# Substitutions in a nanobody designed against a Peptoniphilus DUF4364 domain-containing protein

Target, a DUF4364 domain-containing protein from Peptoniphilus (possibly a single domain): MNSVPIHTLASDKLYLLATIKQSGGNMSRRALQDTILSEGRMNYFFLCQYILELVEANFLSERGDDLLLTREGEEAFAMFADQLNDDDAKAFQVEDVDYRITRDGEHITYEKRIDGTMVFSLSILNSESTDISEEHKKDIIENFIQCIKKASI

Starting nanobody binder, numbered sequentially: ELQLVESGGGLVQAGGSLTVSCAASGDTVLNGHVGWSRQAPGKERELVAEIKSDGSTKYADTVKGRFTISRDNAKNTLYLQMNSLKPEDTAMYYCAAIERLSRSNPLVHWGQGTQVTVSG

Structure prediction before any mutation:
Amino acid sequence: MNSVPIHTLASDKLYLLATIKQSGGNMSRRALQDTILSEGRMNYFFLCQYILELVEANFLSERGDDLLLTREGEEAFAMFADQLNDDDAKAFQVEDVDYRITRDGEHITYEKRIDGTMVFSLSILNSESTDISEEHKKDIIENFIQCIKKASI
Amino acid sequence: ELQLVESGGGLVQAGGSLTVSCAASGDTVLNGHVGWSRQAPGKERELVAEIKSDGSTKYADTVKGRFTISRDNAKNTLYLQMNSLKPEDTAMYYCAAIERLSRSNPLVHWGQGTQVTVSG
Repeated sequence: MNSVPIHTLASDKLYLLATIKQSGGNMSRRALQDTILSEGRMNYFFLCQYILELVEANFLSERGDDLLLTREGEEAFAMFADQLNDDDAKAFQVEDVDYRITRDGEHITYEKRIDGTMVFSLSILNSESTDISEEHKKDIIENFIQCIKKASI
Repeated sequence: ELQLVESGGGLVQAGGSLTVSCAASGDTVLNGHVGWSRQAPGKERELVAEIKSDGSTKYADTVKGRFTISRDNAKNTLYLQMNSLKPEDTAMYYCAAIERLSRSNPLVHWGQGTQVTVSG
């Protein structure tokens, strides 16, 4: 007996389509399962059932272990994308990542901003460098972030 | 065709205990990844307990410490022992099993459910 609310079932399936779309329209079954289950967004039984239903509806196709978003799946997602709840919609936002290296005479400042919000800032004394590498600024800043994360208690 | 049949539901007073069972007809699909879900009136179906393929178990926080999932592979039967029952445990309880026809095509089998009603 199926008594699951219609909007809840549609929301879960829409979330799966969005997840695959964010990965470029192609995602291995294992990668999708790991992503969804690690988020706690749904349990394994519902995940397996919904993937099967999406394949049966031709919104997804199977190629070996890969799940591919079909044209019909793209159209379904475009039609219903605005029905994602706010939390789900945030999960699929494309982040506007901005890396900046600035110099104010005495300091070189390395910044990372996501959607205009500063999420990392490091300022060091400018005692030995006369050149700031714009070509590598993402790599430099991400390396600083990783070093700090690894050293954190 | 594989059928899952739950039994053992009924009316029980708060604080009581009840065991529900799930029997599979046909192949021995209950020796893999299995679980119990429930659906209360007006609520979404939720997974309450599972046994994974490696034998490990997992419980929803709302039932942890009160419910125990187990299976008897010789009888091809899955159990849910429910202790310290509360009125909010009132729901239709569904057995589920994963059947792997191939590695890329798991099939989920659901039972028809058994009603558990907890009166205060």

All structures and changes in binding were computed, not measured.

## Trial 1

The binder received p.Gly35Asn/p.Ile98Ala. Gly35 (CDR1) had grazed target Phe45, and Ile98 (CDR3) had packed against target Tyr44, Phe45 and Cys48. The variant was predicted to bind much worse than the starting design, which remained the incumbent. No reliable pose emerged; lost hydrophobic bulk at 98 or crowding at 35 may have been responsible.

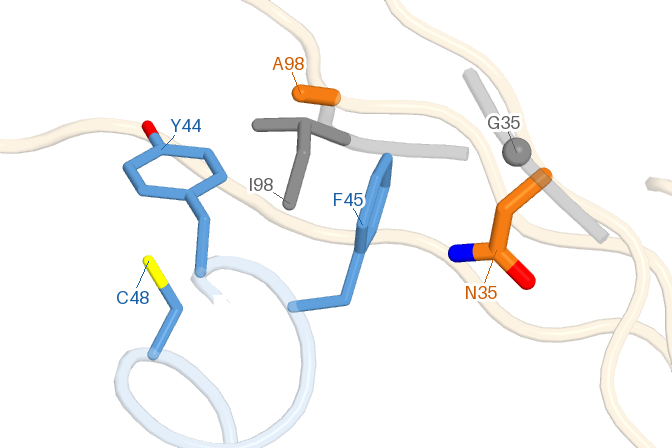
Binder p.Gly35Asn/p.Ile98Ala (old side chains gray, new orange) with target Tyr44, Phe45 and Cys48 (blue). Dashes in these pictures mark polar contacts in a single prediction; the text counts only contacts that most of the models share.

## Trial 2

Substitution p.Val34Lys replaced a CDR1 valine in marginal contact with target Phe45. Modelled binding fell relative to the incumbent. The variant could not be placed confidently, perhaps because a charge at this normally inward-facing position disturbed the loop.

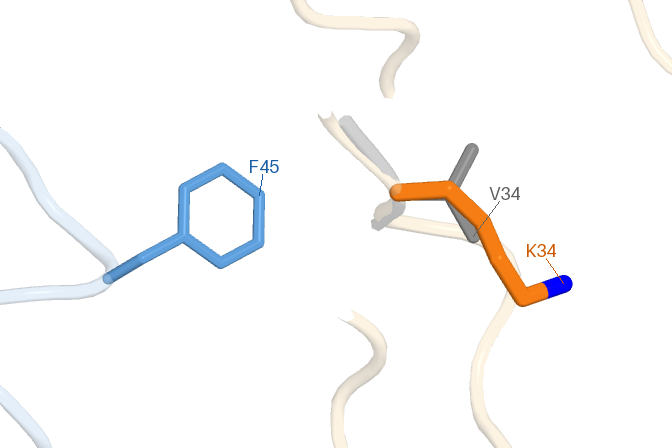
Binder p.Val34Lys with target Phe45.

## Trial 3

In CDR3, p.Arg100Lys/p.Val108Pro replaced an arginine hydrogen-bonded to target Tyr44 and a valine lying against target Phe45, Cys48 and Gln49. The pair strengthened the predicted interaction and was carried forward. Lys100 made no persistent contact, while Pro108 met target Cys48, Gln49 and Leu52. The ring plausibly suited this helical surface, although neither substitution was tested alone.

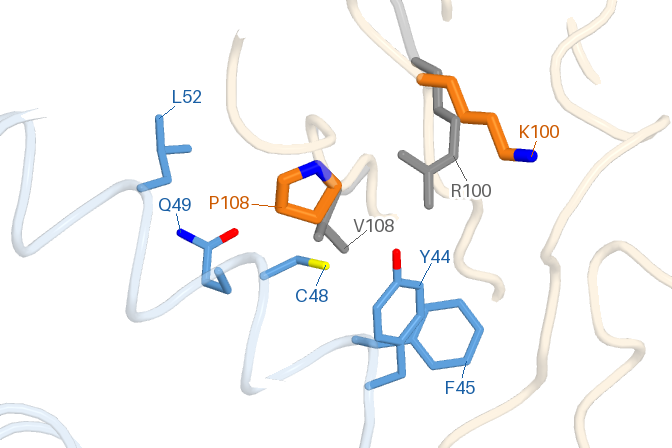
Binder p.Arg100Lys/p.Val108Pro with target Tyr44, Phe45, Cys48, Gln49 and Leu52.

## Trial 4

Substitutions p.His33Glu/p.Ile98Met altered CDR1 and CDR3 residues that both rested on target Tyr44 and Phe45, with Ile98 also reaching target Cys48. The variant was predicted to bind much worse than the incumbent. It had no dependable pose. Charge beside the aromatic rings, or a flexible chain replacing a branched one, may have spoiled the fit.

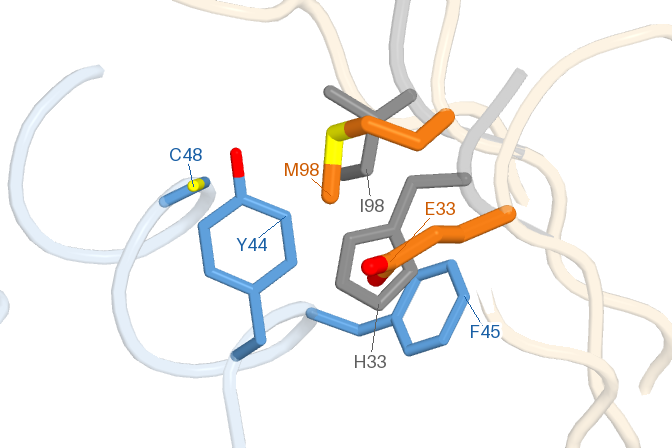
Binder p.His33Glu/p.Ile98Met with target Tyr44, Phe45 and Cys48.

## Trial 5

Substitution p.Pro106Gly removed a CDR3 ring that lay against target Cys48. Modelled binding rose, and the variant became the incumbent. Gly106 only brushed target Tyr44 and Cys48, and binder Asn105 left target Ile51, but binder Ser104 gained a backbone hydrogen bond with target Gln33. Glycine's flexibility probably let the loop resettle.

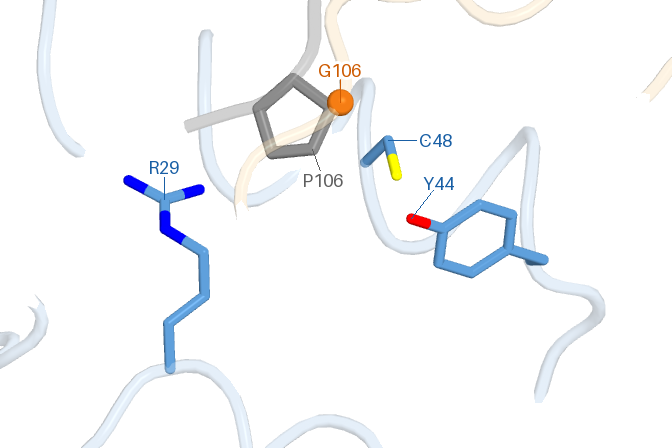
Binder p.Pro106Gly with target Arg29, Tyr44 and Cys48.

## Trial 6

Substitution p.Gly106Phe replaced the glycine that skimmed target Tyr44 and Cys48. It weakened the predicted interaction relative to the incumbent. Phe106 leaned on target Arg29, while binder Asn105 lost its packing and hydrogen bond there, and binder Ser104 lost its bond to target Gln33. The ring apparently displaced more useful contacts.

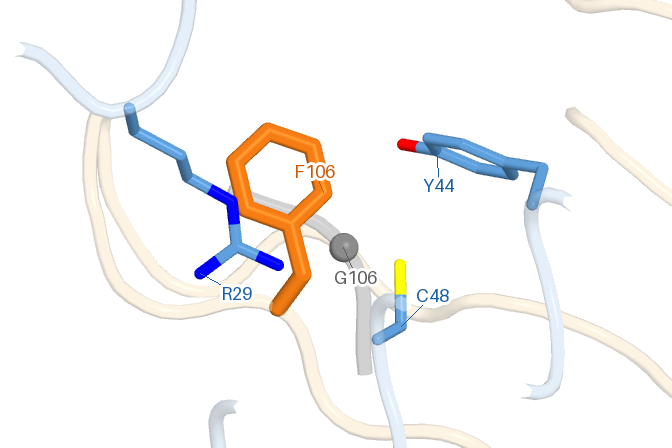
Binder p.Gly106Phe with target Arg29, Tyr44 and Cys48.

## Trial 7

The binder received p.His33Pro/p.Ser104Thr. His33 had contacted target Tyr44 and Phe45; Ser104 (CDR3) had touched target Arg30 and made the backbone bond with Gln33. The variant was predicted to bind about as well as the incumbent and was not retained. Both new residues preserved those contacts, which may explain the tie, although binder Leu107 parted from target Leu52.

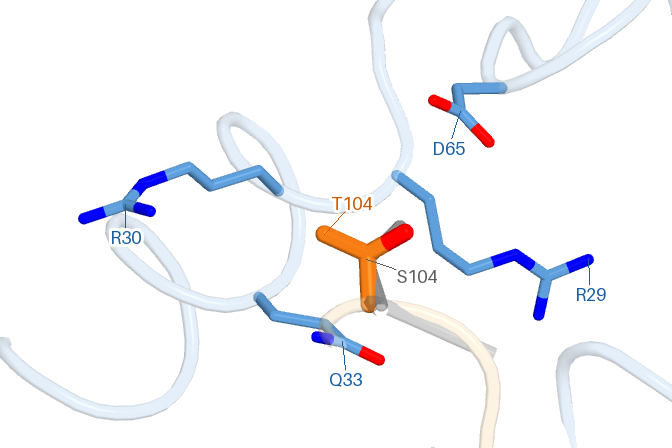
Binder p.Ser104Thr with target Arg29, Arg30, Gln33 and Asp65.

## Trial 8

In CDR3, p.Ser104Thr/p.Asn105Leu replaced the serine engaging target Arg30 and Gln33 and an asparagine that packed and hydrogen-bonded with target Arg29. Modelled binding dropped below the incumbent's. Thr104 shifted to target Arg29 and hydrogen-bonded to target Asp65, while Leu105 kept only the packing. Losing the original polar contacts probably outweighed the new bond.

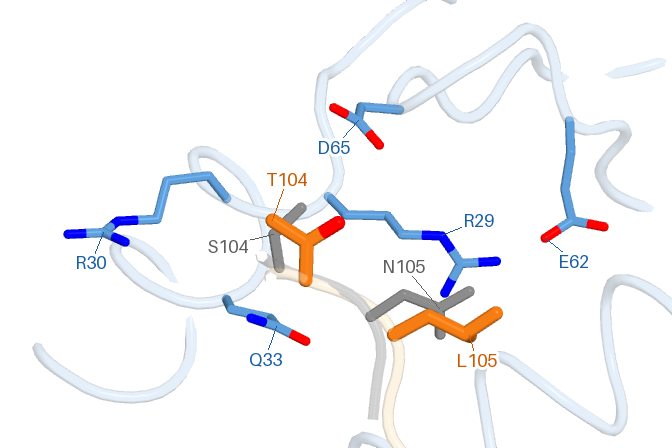
Binder p.Ser104Thr/p.Asn105Leu with target Arg29, Arg30, Gln33 and Asp65.

## Trial 9

Substitution p.Ile98Phe enlarged the CDR3 residue seated on target Tyr44, Phe45 and Cys48. It made the predicted interaction much weaker than the incumbent's. No trustworthy pose was obtained. Together with the variants containing alanine and methionine here, this suggested that the site required isoleucine's shape as well as its hydrophobicity.

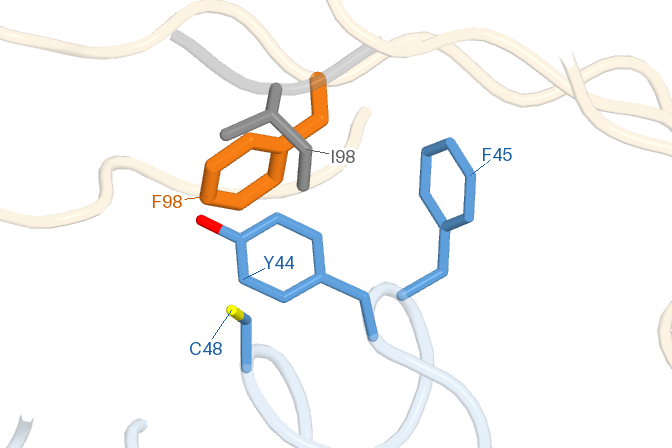
Binder p.Ile98Phe with target Tyr44, Phe45 and Cys48.

## Trial 10

In CDR1, p.His33Pro/p.Val34Leu replaced the histidine against target Tyr44 and Phe45 and the valine grazing Phe45. The variant was predicted to bind better and became the incumbent. Its contacts were unchanged and did not explain the gain. Proline may have stiffened the loop, or leucine filled the space beneath it.

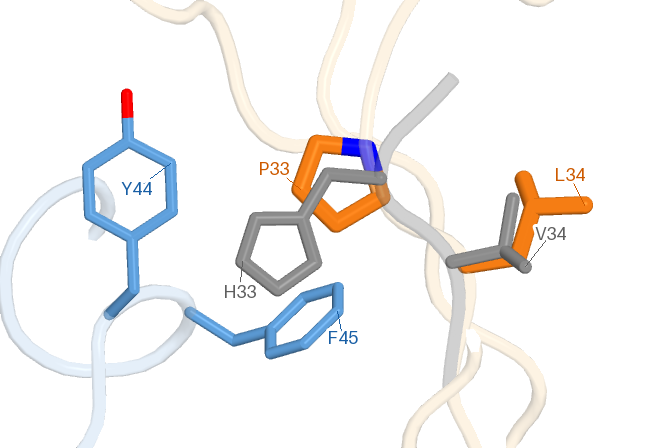
Binder p.His33Pro/p.Val34Leu with target Tyr44 and Phe45.

## Trial 11

The binder received p.Pro33Tyr/p.Ser104Leu. Pro33 had rested on target Tyr44 and Phe45; Ser104 had touched target Arg30 and hydrogen-bonded with target Gln33 and Asp65. Modelled binding fell far below the incumbent's. Tyr33 kept both partners, but Leu104 kept only Arg30. Binder Glu50 and Pro108 also lost target Phe45 and Leu52, respectively, suggesting that added bulk had shifted the interface.

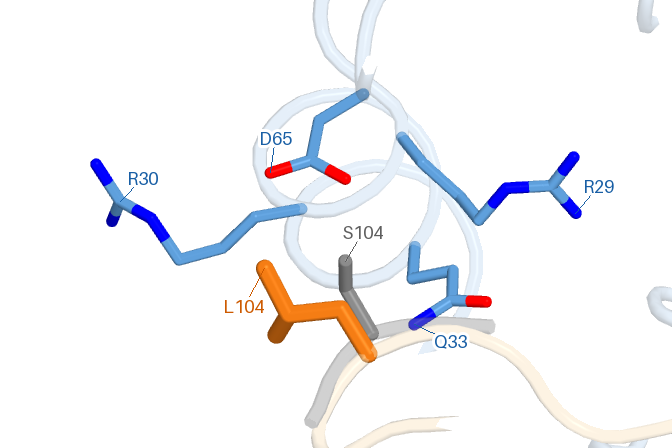
Binder p.Ser104Leu with target Arg29, Arg30, Gln33 and Asp65.

## Trial 12

Substitutions p.Leu34Tyr/p.Pro108Ser replaced the leucine grazing target Phe45 and the proline against target Cys48, Gln49 and Leu52. They greatly weakened the predicted interaction relative to the incumbent. The complex could not be modelled with confidence. Small, polar serine may have failed to replace the ring's packing, though tyrosine could have contributed.

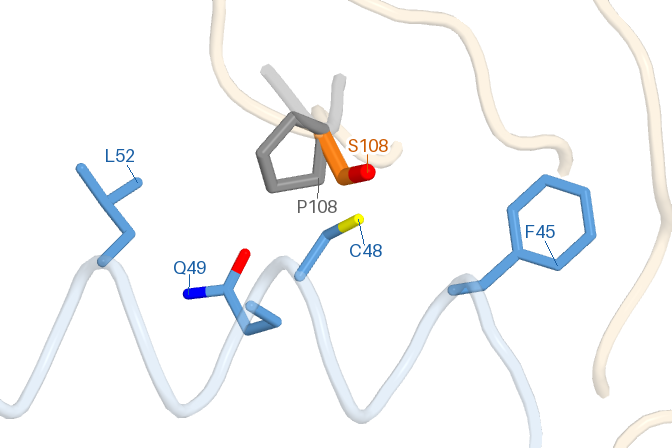
Binder p.Pro108Ser, overlaid on the incumbent's pose, with target Phe45, Cys48, Gln49 and Leu52.

## Trial 13

Substitutions p.Leu34Tyr/p.Ser104Asp changed the leucine near target Phe45 and the serine engaging target Arg30, Gln33 and Asp65. The variant was predicted to bind about as well as the incumbent, which was kept. Tyr34 remained peripheral. Asp104 added a salt bridge to Arg30 but lost the Asp65 bond, possibly an even exchange. The apparent tolerance of Tyr34 implicated binder Ser108 in trial 12.

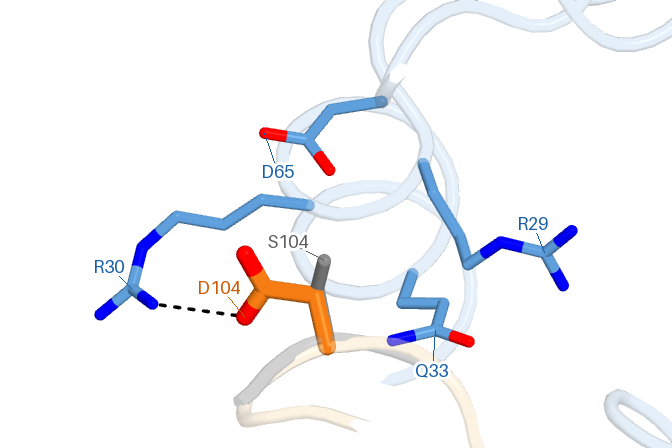
Binder p.Ser104Asp with target Arg29, Arg30, Gln33 and Asp65.

## Trial 14

In CDR3, p.Arg103Glu/p.Pro108Val replaced an arginine near the like-charged target Arg30 and the proline on target Cys48, Gln49 and Leu52. Modelled binding declined relative to the incumbent. Glu103 scarcely reached Arg30, Val108 traded Leu52 for target Phe45, and binder Pro33 lost target Tyr44. Any relief of repulsion seemingly failed to offset the altered packing.

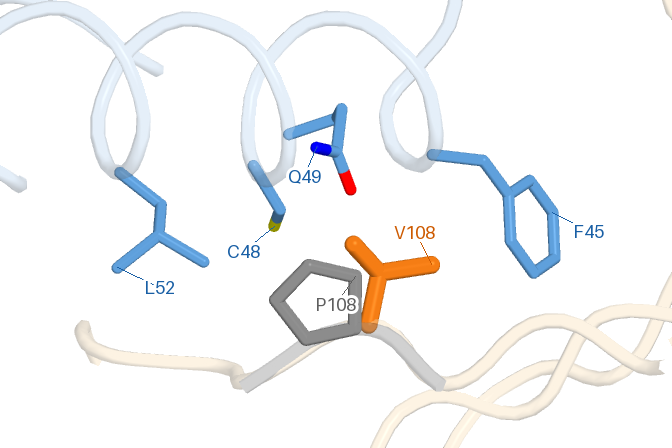
Binder p.Pro108Val with target Phe45, Cys48, Gln49 and Leu52.

## Trial 15

Substitution p.Asn105Leu alone replaced the CDR3 amide that packed and hydrogen-bonded with target Arg29. It made the predicted interaction much weaker than the incumbent's. Leu105 touched target Arg29 and Ile51 but formed no hydrogen bond, implying that a polar partner for the arginine mattered more than extra hydrophobic contact.

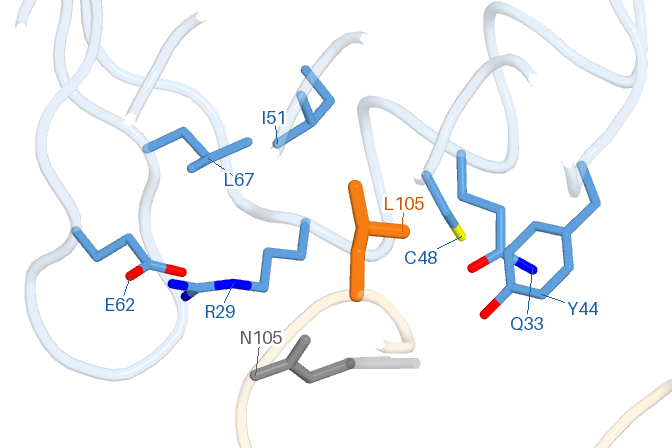
Binder p.Asn105Leu with target Arg29, Gln33, Tyr44, Cys48 and Ile51.

## Trial 16

Substitutions p.Pro33Leu/p.Pro108Val replaced two prolines, the first on target Tyr44 and Phe45, the second on target Cys48, Gln49 and Leu52. The variant was predicted to bind much worse than the incumbent. Leu33 retained both partners, while Val108 again exchanged Leu52 for Phe45. That exchange, or reduced backbone rigidity, may have caused the loss.

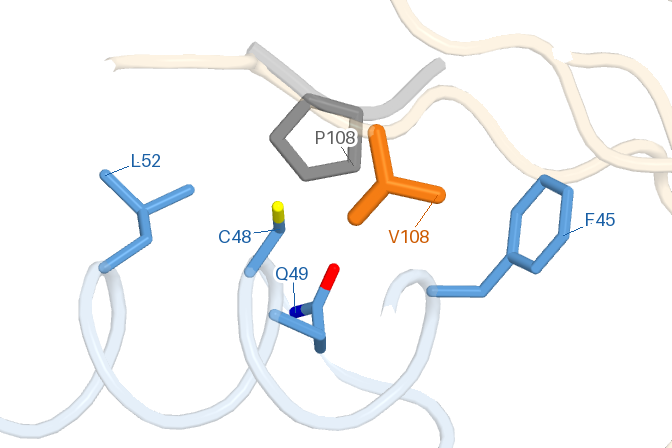
Binder p.Pro108Val with target Phe45, Cys48, Gln49 and Leu52.

## Trial 17

Substitution p.Leu34Ala shortened the CDR1 residue grazing target Phe45. Modelled binding moved below the incumbent's. Ala34 made the same faint contact, so the cause was probably indirect. Considered alongside valine, lysine and tyrosine, the result suggested that uncharged bulk here supported the loop.

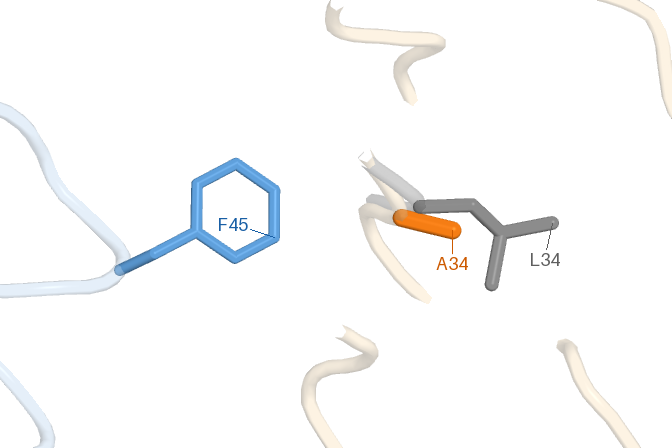
Binder p.Leu34Ala with target Phe45.

## Trial 18

The binder received p.Lys52Tyr/p.Ser104Trp. Lys52 (CDR2) had lacked a stable contact, whereas Ser104 had engaged target Arg30, Gln33 and Asp65. The pair strengthened the predicted interaction over the incumbent and was retained. Tyr52 brushed target Phe45, and Trp104 lay against Arg30 without either hydrogen bond. Binder Leu47 gained packing with target Phe46, and binder Glu50 a hydrogen bond to target Asn43. An indole can pair favorably with arginine, but the two substitutions' contributions were not separated.

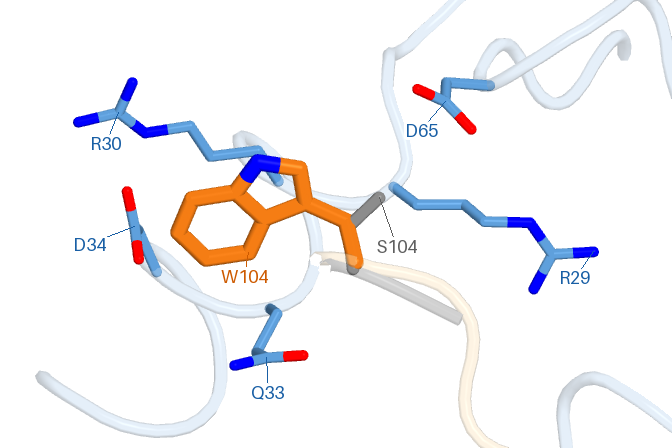
Binder p.Ser104Trp with target Arg29, Arg30, Gln33, Asp34 and Asp65.

## Final design and interface preferences

The best design carried p.His33Pro/p.Val34Leu/p.Lys52Tyr/p.Arg100Lys/p.Ser104Trp/p.Pro106Gly/p.Val108Pro. It was predicted to bind much better than the starting nanobody, through a confidently modelled interface.

Final sequence: ELQLVESGGGLVQAGGSLTVSCAASGDTVLNGPLGWSRQAPGKERELVAEIYSDGSTKYADTVKGRFTISRDNAKNTLYLQMNSLKPEDTAMYYCAAIEKLSRWNGLPHWGQGTQVTVSG

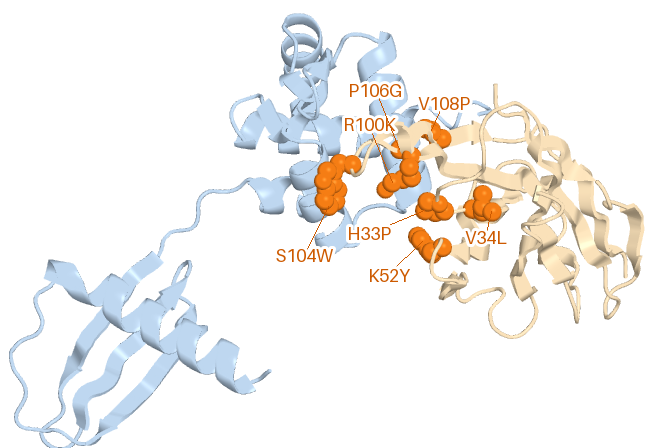
The final complex, with the target pale blue, the binder pale orange and side chains differing from the start as orange spheres.

The predictions favored close nonpolar packing around target Tyr44, Phe45, Phe46 and Cys48, extending to Leu52. On the binder, this meant branched isoleucine at 98 and compact prolines at 33 and 108, though the prolines were only tested in combinations. Binder Arg45, Leu47, Glu50, Ala96, Leu107 and Trp110 completed this surface and were never varied.

Near target Arg29 and Arg30, the predictions favored a binder with hydrogen-bonding asparagine at 105 and flexible glycine at 106. Position 104 was more permissive, with tryptophan doing best when accompanied by Tyr52. The predictions argued against reshaping Ile98, placing lysine or alanine at 34, leucine at 105 or phenylalanine at 106, and giving up Pro108.